Reading an antibody interface on a DUF6294 protein

The target, a DUF6294 domain-containing protein from a Candidatus Rokubacteria bacterium: MAIFPSVGGRRGFKSWTWSDWTIGDLHLEYGTLTLESRGRAHFECVTYTTRRNGPDHWWAGFSLETREGVKLHAEPPRAGIAMPDDGPGVRYRWSFDFSYEASNFARIARVVQNAAR

The starting antibody Fv: VH: EVQLQESGPSLVKPSQTLSLTCSVTGDSNTNILRSWIRKFPGNKLEYMGYIDYRGNTYYHPSLKSRISITRDTSKNQYYLQLNSVTTEDTATYYCARGSSSYWGQGTSVTVSS VL: DIVLTQSPATLSVTPGDSVSLSCRASQSVEDFLHWYQQKSHESPRLLIKYATILESGIPSRFSGSGSGTDFTLSINSVETEDFGMYFCQQDKNDPSTFGGGTKLEIK

Co-folded model of the target and the binder:
Amino acid sequence: MAIFPSVGGRRGFKSWTWSDWTIGDLHLEYGTLTLESRGRAHFECVTYTTRRNGPDHWWAGFSLETREGVKLHAEPPRAGIAMPDDGPGVRYRWSFDFSYEASNFARIARVVQNAAR
Amino acid sequence: EVQLQESGPSLVKPSQTLSLTCSVTGDSNTNILRSWIRKFPGNKLEYMGYIDYRGNTYYHPSLKSRISITRDTSKNQYYLQLNSVTTEDTATYYCARGSSSYWGQGTSVTVSS
Amino acid sequence: DIVLTQSPATLSVTPGDSVSLSCRASQSVEDFLHWYQQKSHESPRLLIKYATILESGIPSRFSGSGSGTDFTLSINSVETEDFGMYFCQQDKNDPSTFGGGTKLEIK
């Protein structure tokens, strides 16, 4: 099931937030992608797993798109932090950065997280 | 929009089993955790446990010998059983979506002879 | 279990005052600390998540700070609808636990 983010931001920044997204045993409890007008992107999130045999990973990638759905940047999925099974329900915070073409900042109006396990 | 409604008896006798139902409407996320939390007289809150989409459960250690959380996914209903209740189990019982981000209306349960 | 100690147990204030409510954890919970409001005859309502993040729809007069073991909920210029109980919760580790609450009441 696809989860669409809430949109936010302030001058020179745009943000998209996902909450309570689940893929099987994997949970993205809270995650935010923040774009800076200078072409920096920061993804930060809280994940956990309810599976008792690990390690589990939430994989996150991103498509940065115009309002019309034209893809301006494709960030391939990468594995997040390993979530070993020392007790399901333990929360993990992790983040990563990537770059995108700064001249596209004004045109980016949609973000799709391409998530997997 | 998401609605959670607890239901069950408001009065239970000591040594009996408390059985409560959480009925969920308007929530398409079938994989999210479902939790039970209770509030005692005097405003003490206790996280009782949760159930995931596979039916795996976590129970508070102090309740582990007496608690059961189950579900019927076809009805989108979640159930709490608490065995061998005493007057100390008198509380308002809530179901919650996710760990505890959204709470039902609560149902008051008194354990009394 | 991680014990959360809230202080004071009761705060009596006049509308317009600014207040701070404390929550202290017995061991580090990092920023996995959340604040709830519960008014009489209502369910708890999430105000602040992850110590500092204001939940959508919550007035900006509410704010949270802290990390590790010491946390504060602040209300800038208390309004009459703010009176009630306030709870902190940690969910870094199972079992998730709650503080004993602070009652905010009219002086």

The site spans target strands carrying D20, T22, H27, E29, Y30, V46, Y48, Y92 and R93, and loops carrying G24, D25, T50, R51 and P88 through R91. Numbering is sequential along each chain, and antibody residues are marked heavy or light. Every structure and outcome here is computed, and none comes from an assay. Each round is compared with the baseline, the best design so far.

Heavy I32 rests against target D20, while heavy D52 hydrogen-bonds to target T50 near the like charge of D25. Should we prioritize heavy I32->K/heavy D52->Y? No, predicted binding falls. The variant has no reliable pose, so contacts cannot tell us why.

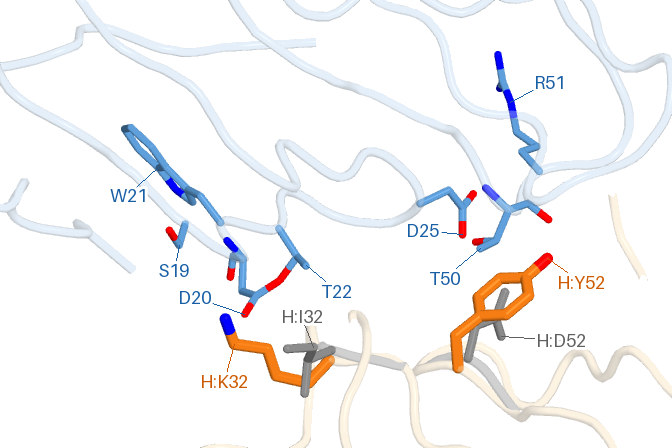
Heavy I32->K/heavy D52->Y laid onto the earlier pose near target D20, D25 and T50, with old side chains gray, new ones orange and target residues blue. The close-ups each come from a single predicted structure, whose polar contacts are dashed; the text counts only contacts that most of the models share.

Heavy Y50, in CDR-H2, only grazes target P88 and G89. How would heavy Y50->G change the interaction? It is predicted to make little difference. Glycine makes no lasting contact, and heavy L33 leaves target H27 and Y48, but heavy Y58 gains packing on target G87 and P88, which may compensate. We keep the tyrosine.

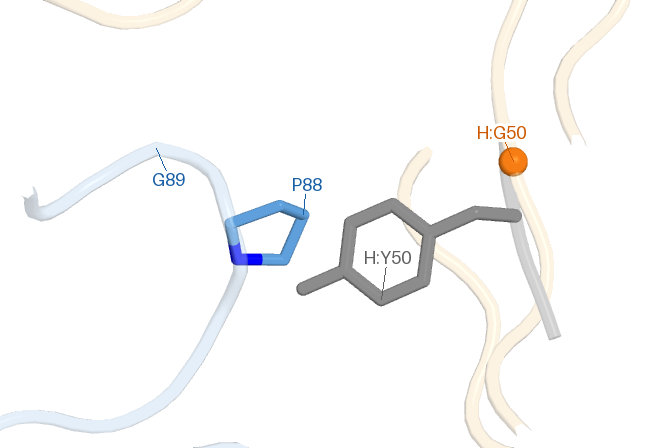
Heavy Y50->G beside target P88 and G89.

Heavy N31 touches target T22. Light D91, in CDR-L3, forms a salt bridge with target R91 but sits near the acidic E29. Is the antibody a worse binder after heavy N31->G/light D91->K? No, it is predicted to bind better, and both changes enter the baseline. The glycine backbone hydrogen-bonds to T22, and the lysine pairs with E29 despite lying near R91. E29 may be the more useful charge partner, though either change could explain the gain.

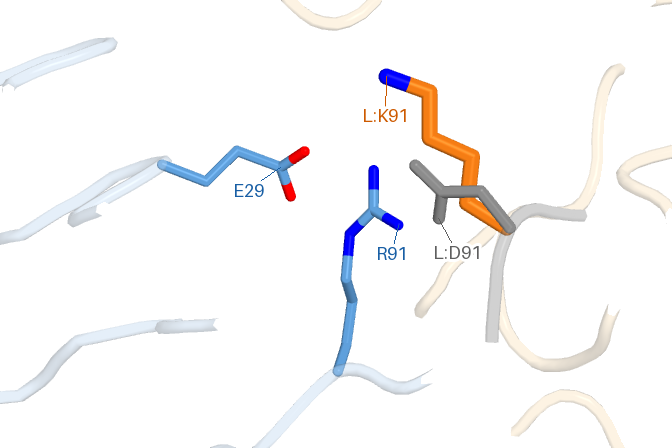
Light D91->K with target E29 and R91.

Heavy L33 lies against target H27 and Y48, and heavy Y50 now against target T50 and P88. Does heavy L33->I/heavy Y50->E bind less well? Yes, far less well in the prediction. Isoleucine keeps leucine's partners and adds T50, while glutamate hardly reaches P88. Since glycine was tolerated there, the new charge or isoleucine's branching seems a likelier cause than the missing ring.

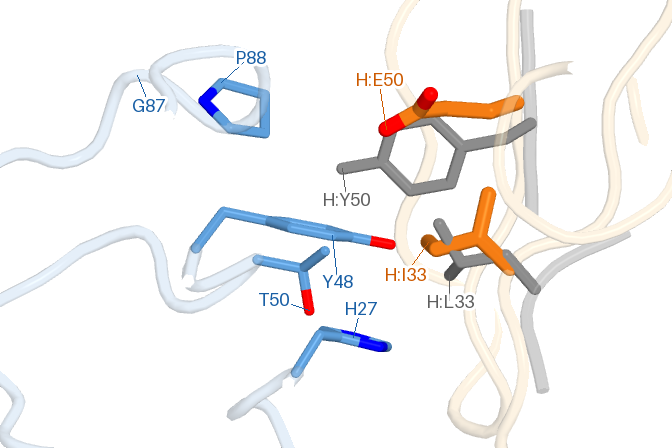
Heavy L33->I/heavy Y50->E among target H27, Y48, T50 and P88.

Heavy S99 brushes target E29 and R91, and light D94 hydrogen-bonds to the backbone of target G89. Does heavy S99->N/light D94->K enhance affinity, reduce it or leave it alone? It sharply reduces predicted affinity, and no dependable pose emerges. Lysine cannot accept a hydrogen bond as aspartate can, which may contribute.

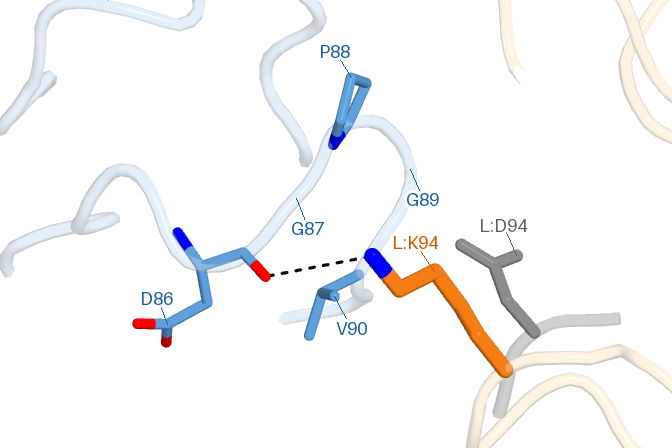
Light D94->K by the target loop from D86 to V90.

Heavy R54, in CDR-H2, forms a salt bridge with target D25 but lies near target R117. Is heavy R54->P worth prioritizing? Yes, predicted binding rises, and proline joins the baseline. It only skims target G24 and D25, while heavy N56 gains a hydrogen bond to D25. Relief from repulsion, or a stiffer loop, may outweigh the lost bridge.

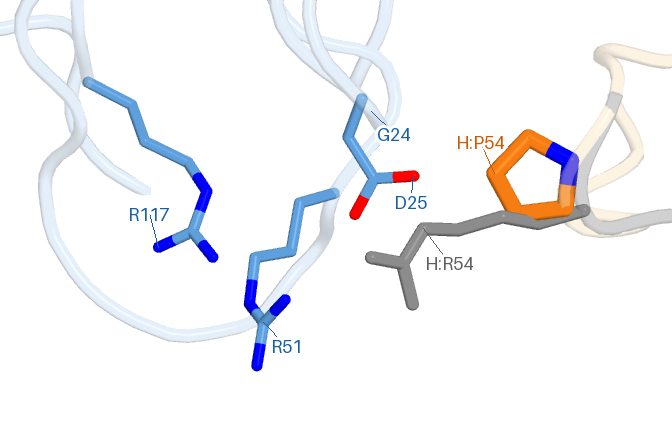
Heavy R54->P near target G24, D25 and R117.

Heavy I32 still rests on target D20, and heavy Y53 now has no stable contact. What would heavy I32->V/heavy Y53->G do to the interaction? It is predicted to strengthen it, so both changes are kept. Valine holds the D20 contact and glycine makes none. Elsewhere, light K91 gains packing on target R91, and heavy N29 loses a hydrogen bond to D20. Trimming bulk may let the antibody settle better.

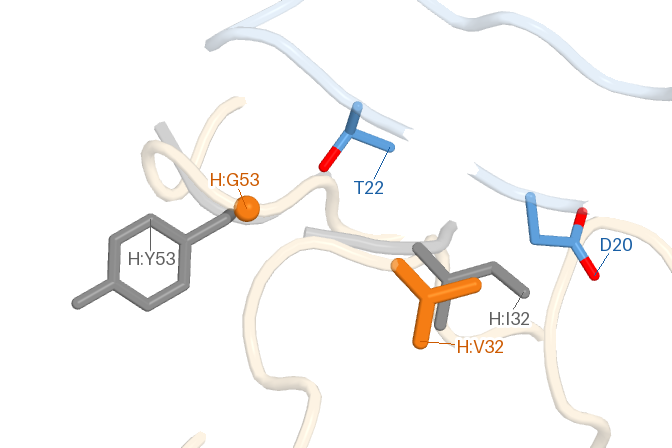
Heavy I32->V/heavy Y53->G with target D20 and T22.

Heavy L33 sits on target H27 and Y48, and light D31 pairs with target R93. Is heavy L33->K/light D31->L a worse binder? Yes, it is predicted to be much worse, with no trustworthy pose. Putting a charge against two rings and removing a salt bridge could each be costly.

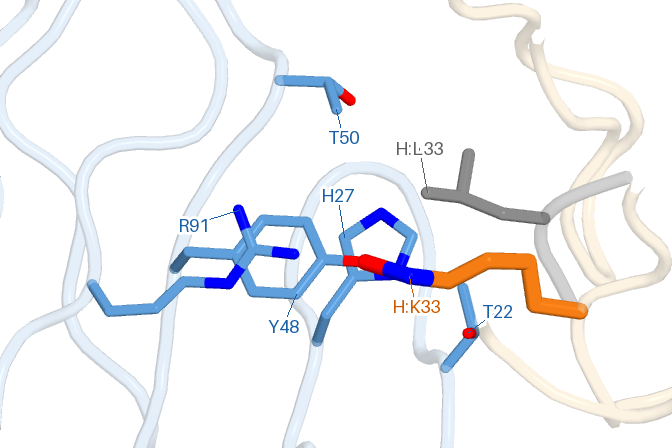
Heavy L33->K near target H27, Y48 and T50.

Heavy V32 touches target D20, and light I53 touches target Y30. Does heavy V32->Y/light I53->Y bind less well than the baseline? Yes, by a wide predicted margin. Both tyrosines keep those partners, but heavy R97 loses its salt bridge with D20, perhaps crowded out by the ring at heavy 32.

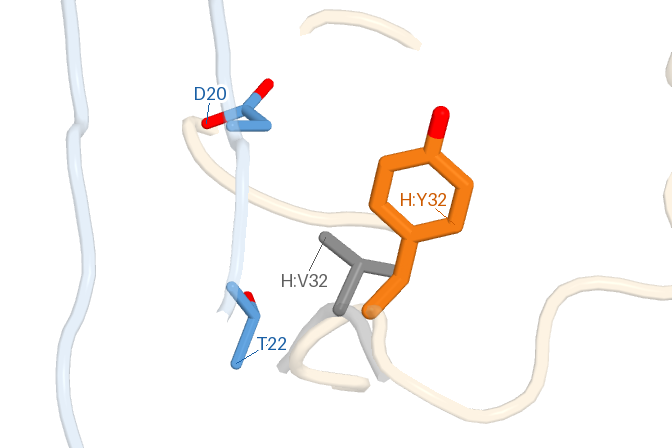
Heavy V32->Y beside target D20 and T22.

Heavy S99, in CDR-H3, just reaches target E29, and light K49, a framework residue, lies on target Y30. How should we classify heavy S99->Y/light K49->W? As strongly affinity-reducing in the prediction. Tyrosine meets target Y48 and R91, and tryptophan meets target S19 and Y30. Yet heavy L33 loses H27 and light K91 loses its packing on R91, suggesting that the large rings displace better contacts.

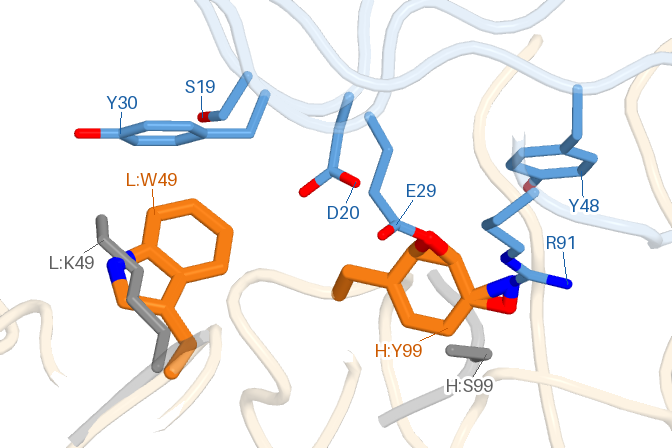
Heavy S99->Y/light K49->W near target S19, Y30, Y48 and R91, with the old binder laid onto the new pose.

Heavy Y50 and heavy D52 both contact target T50, the aspartate through a hydrogen bond. Should heavy Y50->H/heavy D52->K be a priority? No, predicted binding drops steeply, and the pose is uncertain. Both variants replacing heavy D52 have lost ground, hinting that its bond matters, though neither isolates it.

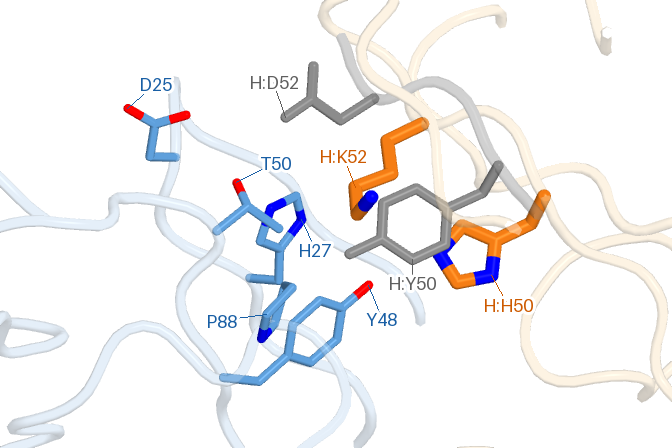
Heavy Y50->H/heavy D52->K near target D25, Y48 and T50.

Light F32 lies against target V46 and R91. Light Y50 hydrogen-bonds to target E29 and covers Y30 and V46. How would light F32->Y/light Y50->F affect the interaction? It is predicted to weaken it greatly. Both rings keep their packing, but phenylalanine cannot bond to E29, and backbone hydrogen bonds to target T22 and R91 disappear. Heavy S99 bonds to E29 instead, apparently without making up the loss. Where the hydroxyl sits seems to matter.

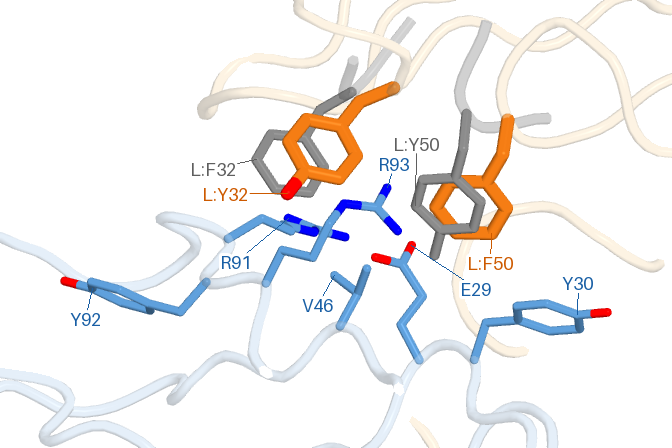
Light F32->Y/light Y50->F among target E29, Y30, V46 and R91.

Light Y50 and light K91 both hold target E29, by a hydrogen bond and a salt bridge respectively. Is the antibody worse after light Y50->N/light K91->F? Yes, far worse by prediction. Asparagine only grazes target R93, phenylalanine lies against E29 and R91 with no charge to offer, and light K49 leaves target Y30. Losing both polar links to E29 is a plausible cause.

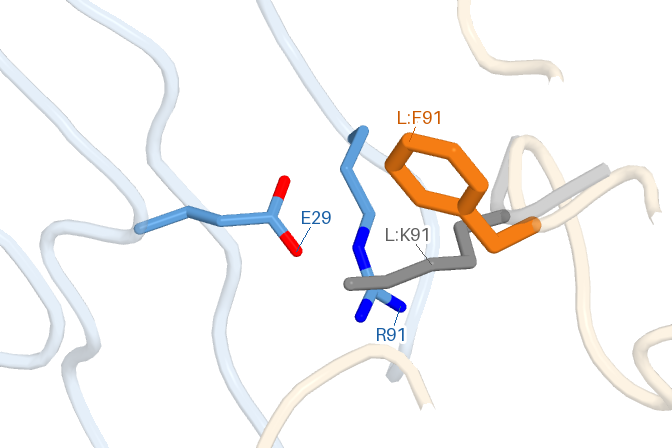
Light K91->F with target E29 and R91.

Heavy S101, in CDR-H3, makes no consistent contact with the target. Does heavy S101->A bind less well? No, it is predicted to bind about as well. Alanine also stays clear, which may explain the tolerance, although heavy G31 loses its bond to target T22. Serine stays in the baseline.

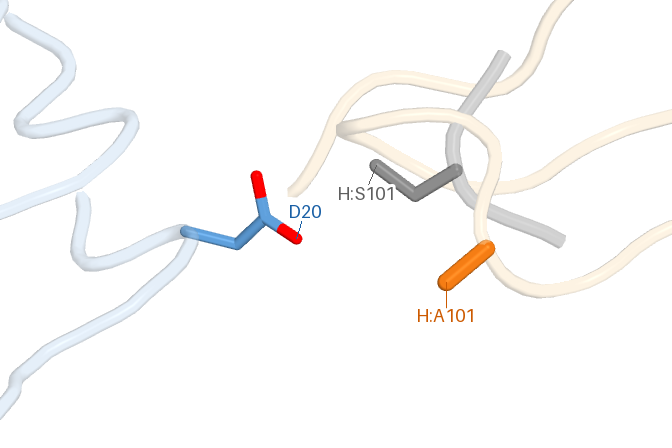
Heavy S101->A with target D20.

Heavy Y50 rests on target T50, while light Y50 engages target E29, Y30 and V46. Is heavy Y50->E/light Y50->K enhancing, reducing or neutral? Predicted affinity is greatly reduced, and no convincing pose is found. Lysine could in principle pair with E29, but it would probably replace the ring's packing poorly, and the glutamate may share the blame.

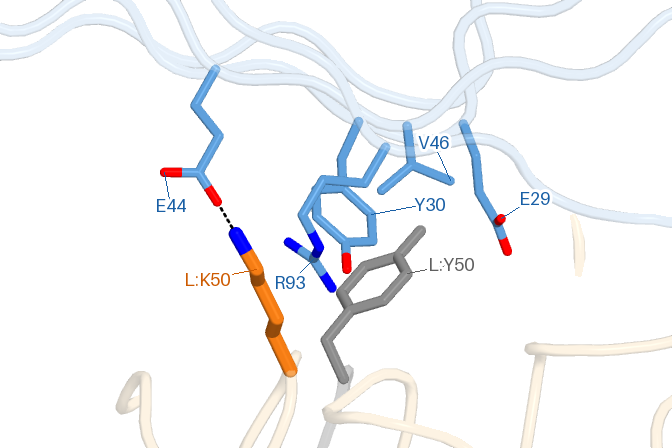
Light Y50->K near target E29, Y30 and V46.

Light D94 now lightly touches target P88, G89 and R91. Should we prioritize light D94->E? No, predicted binding declines. Glutamate settles on G89, while light K91 loses its backbone hydrogen bond to R91. The charge is unchanged, so the extra length may be shifting CDR-L3.

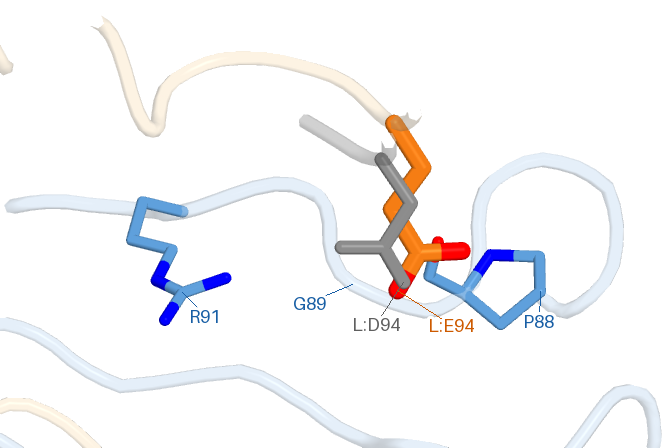
Light D94->E beside target P88, G89 and R91.

Light D31, in CDR-L1, forms a salt bridge with target R93. How would light D31->Y alter the interaction? It is predicted to weaken it. Tyrosine lies against R93 without pairing with its charge, and several contacts elsewhere rearrange. Because this change comes alone, it is good evidence that the acid matters.

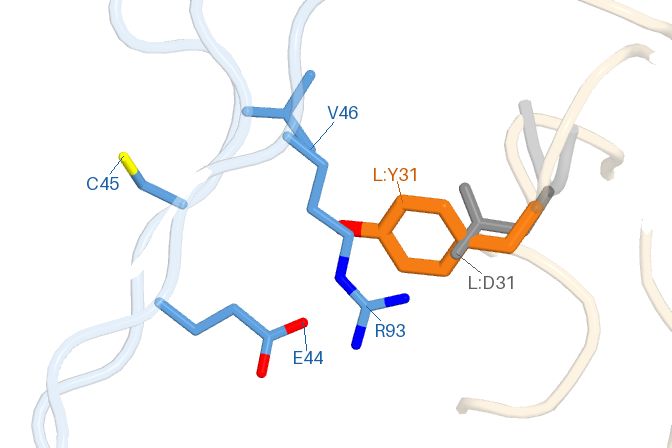
Light D31->Y near target V46 and R93.

Heavy Y50 contacts target T50, and light D31 again pairs with target R93. Is heavy Y50->H/light D31->G a worse binder? Yes, much worse in the prediction, with no reliable pose. Losing the salt bridge probably contributes, as with the other replacements of light D31, but the histidine's share is unknown.

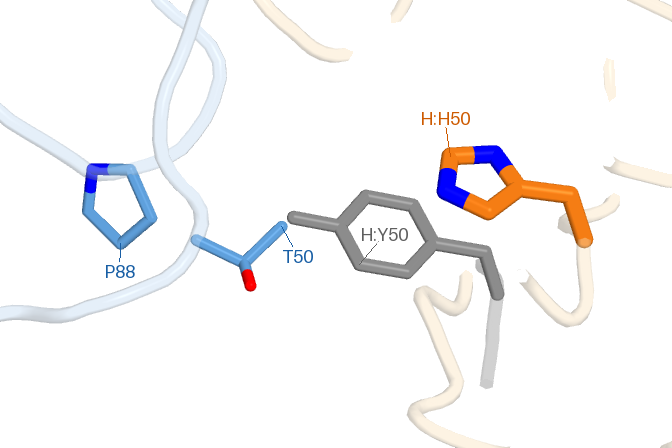
Heavy Y50->H near target T50 and P88.

The best design carries heavy N31->G/heavy I32->V/heavy Y53->G/heavy R54->P/light D91->K. It is predicted to bind far better than the start, with a confidently modelled interface.

Its sequence: VH: EVQLQESGPSLVKPSQTLSLTCSVTGDSNTGVLRSWIRKFPGNKLEYMGYIDGPGNTYYHPSLKSRISITRDTSKNQYYLQLNSVTTEDTATYYCARGSSSYWGQGTSVTVSS VL: DIVLTQSPATLSVTPGDSVSLSCRASQSVEDFLHWYQQKSHESPRLLIKYATILESGIPSRFSGSGSGTDFTLSINSVETEDFGMYFCQQKKNDPSTFGGGTKLEIK

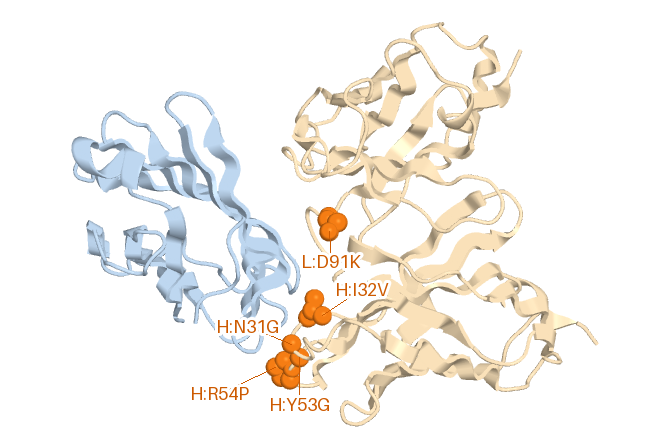
The final complex, with the target pale blue, the binder pale orange and side chains that differ from the start as orange spheres.

So what does this target want? The predictions favor matched charges: lysine at light 91 for target E29, aspartate at light 31 for target R93, and arginine at heavy 97 for target D20. They favor tyrosine at light 50, bonding to E29 while covering target Y30 and V46, with light F32, K49 and I53 packing alongside. Heavy L33 supplies a nonpolar side chain for target H27 and Y48, and heavy D52 a hydrogen bond to target T50. Along the target stretch from D20 to D25, they favor compact residues: glycine at heavy 31 and 53, valine at heavy 32 and proline at heavy 54.

The predictions argue against removing the acid at light 31 or lengthening the one at light 94. With less certainty, because those changes come in pairs, they also disfavor replacing light Y50, putting glutamate or histidine at heavy 50, and adding large rings at heavy 32, heavy 99, light 49 or light 53.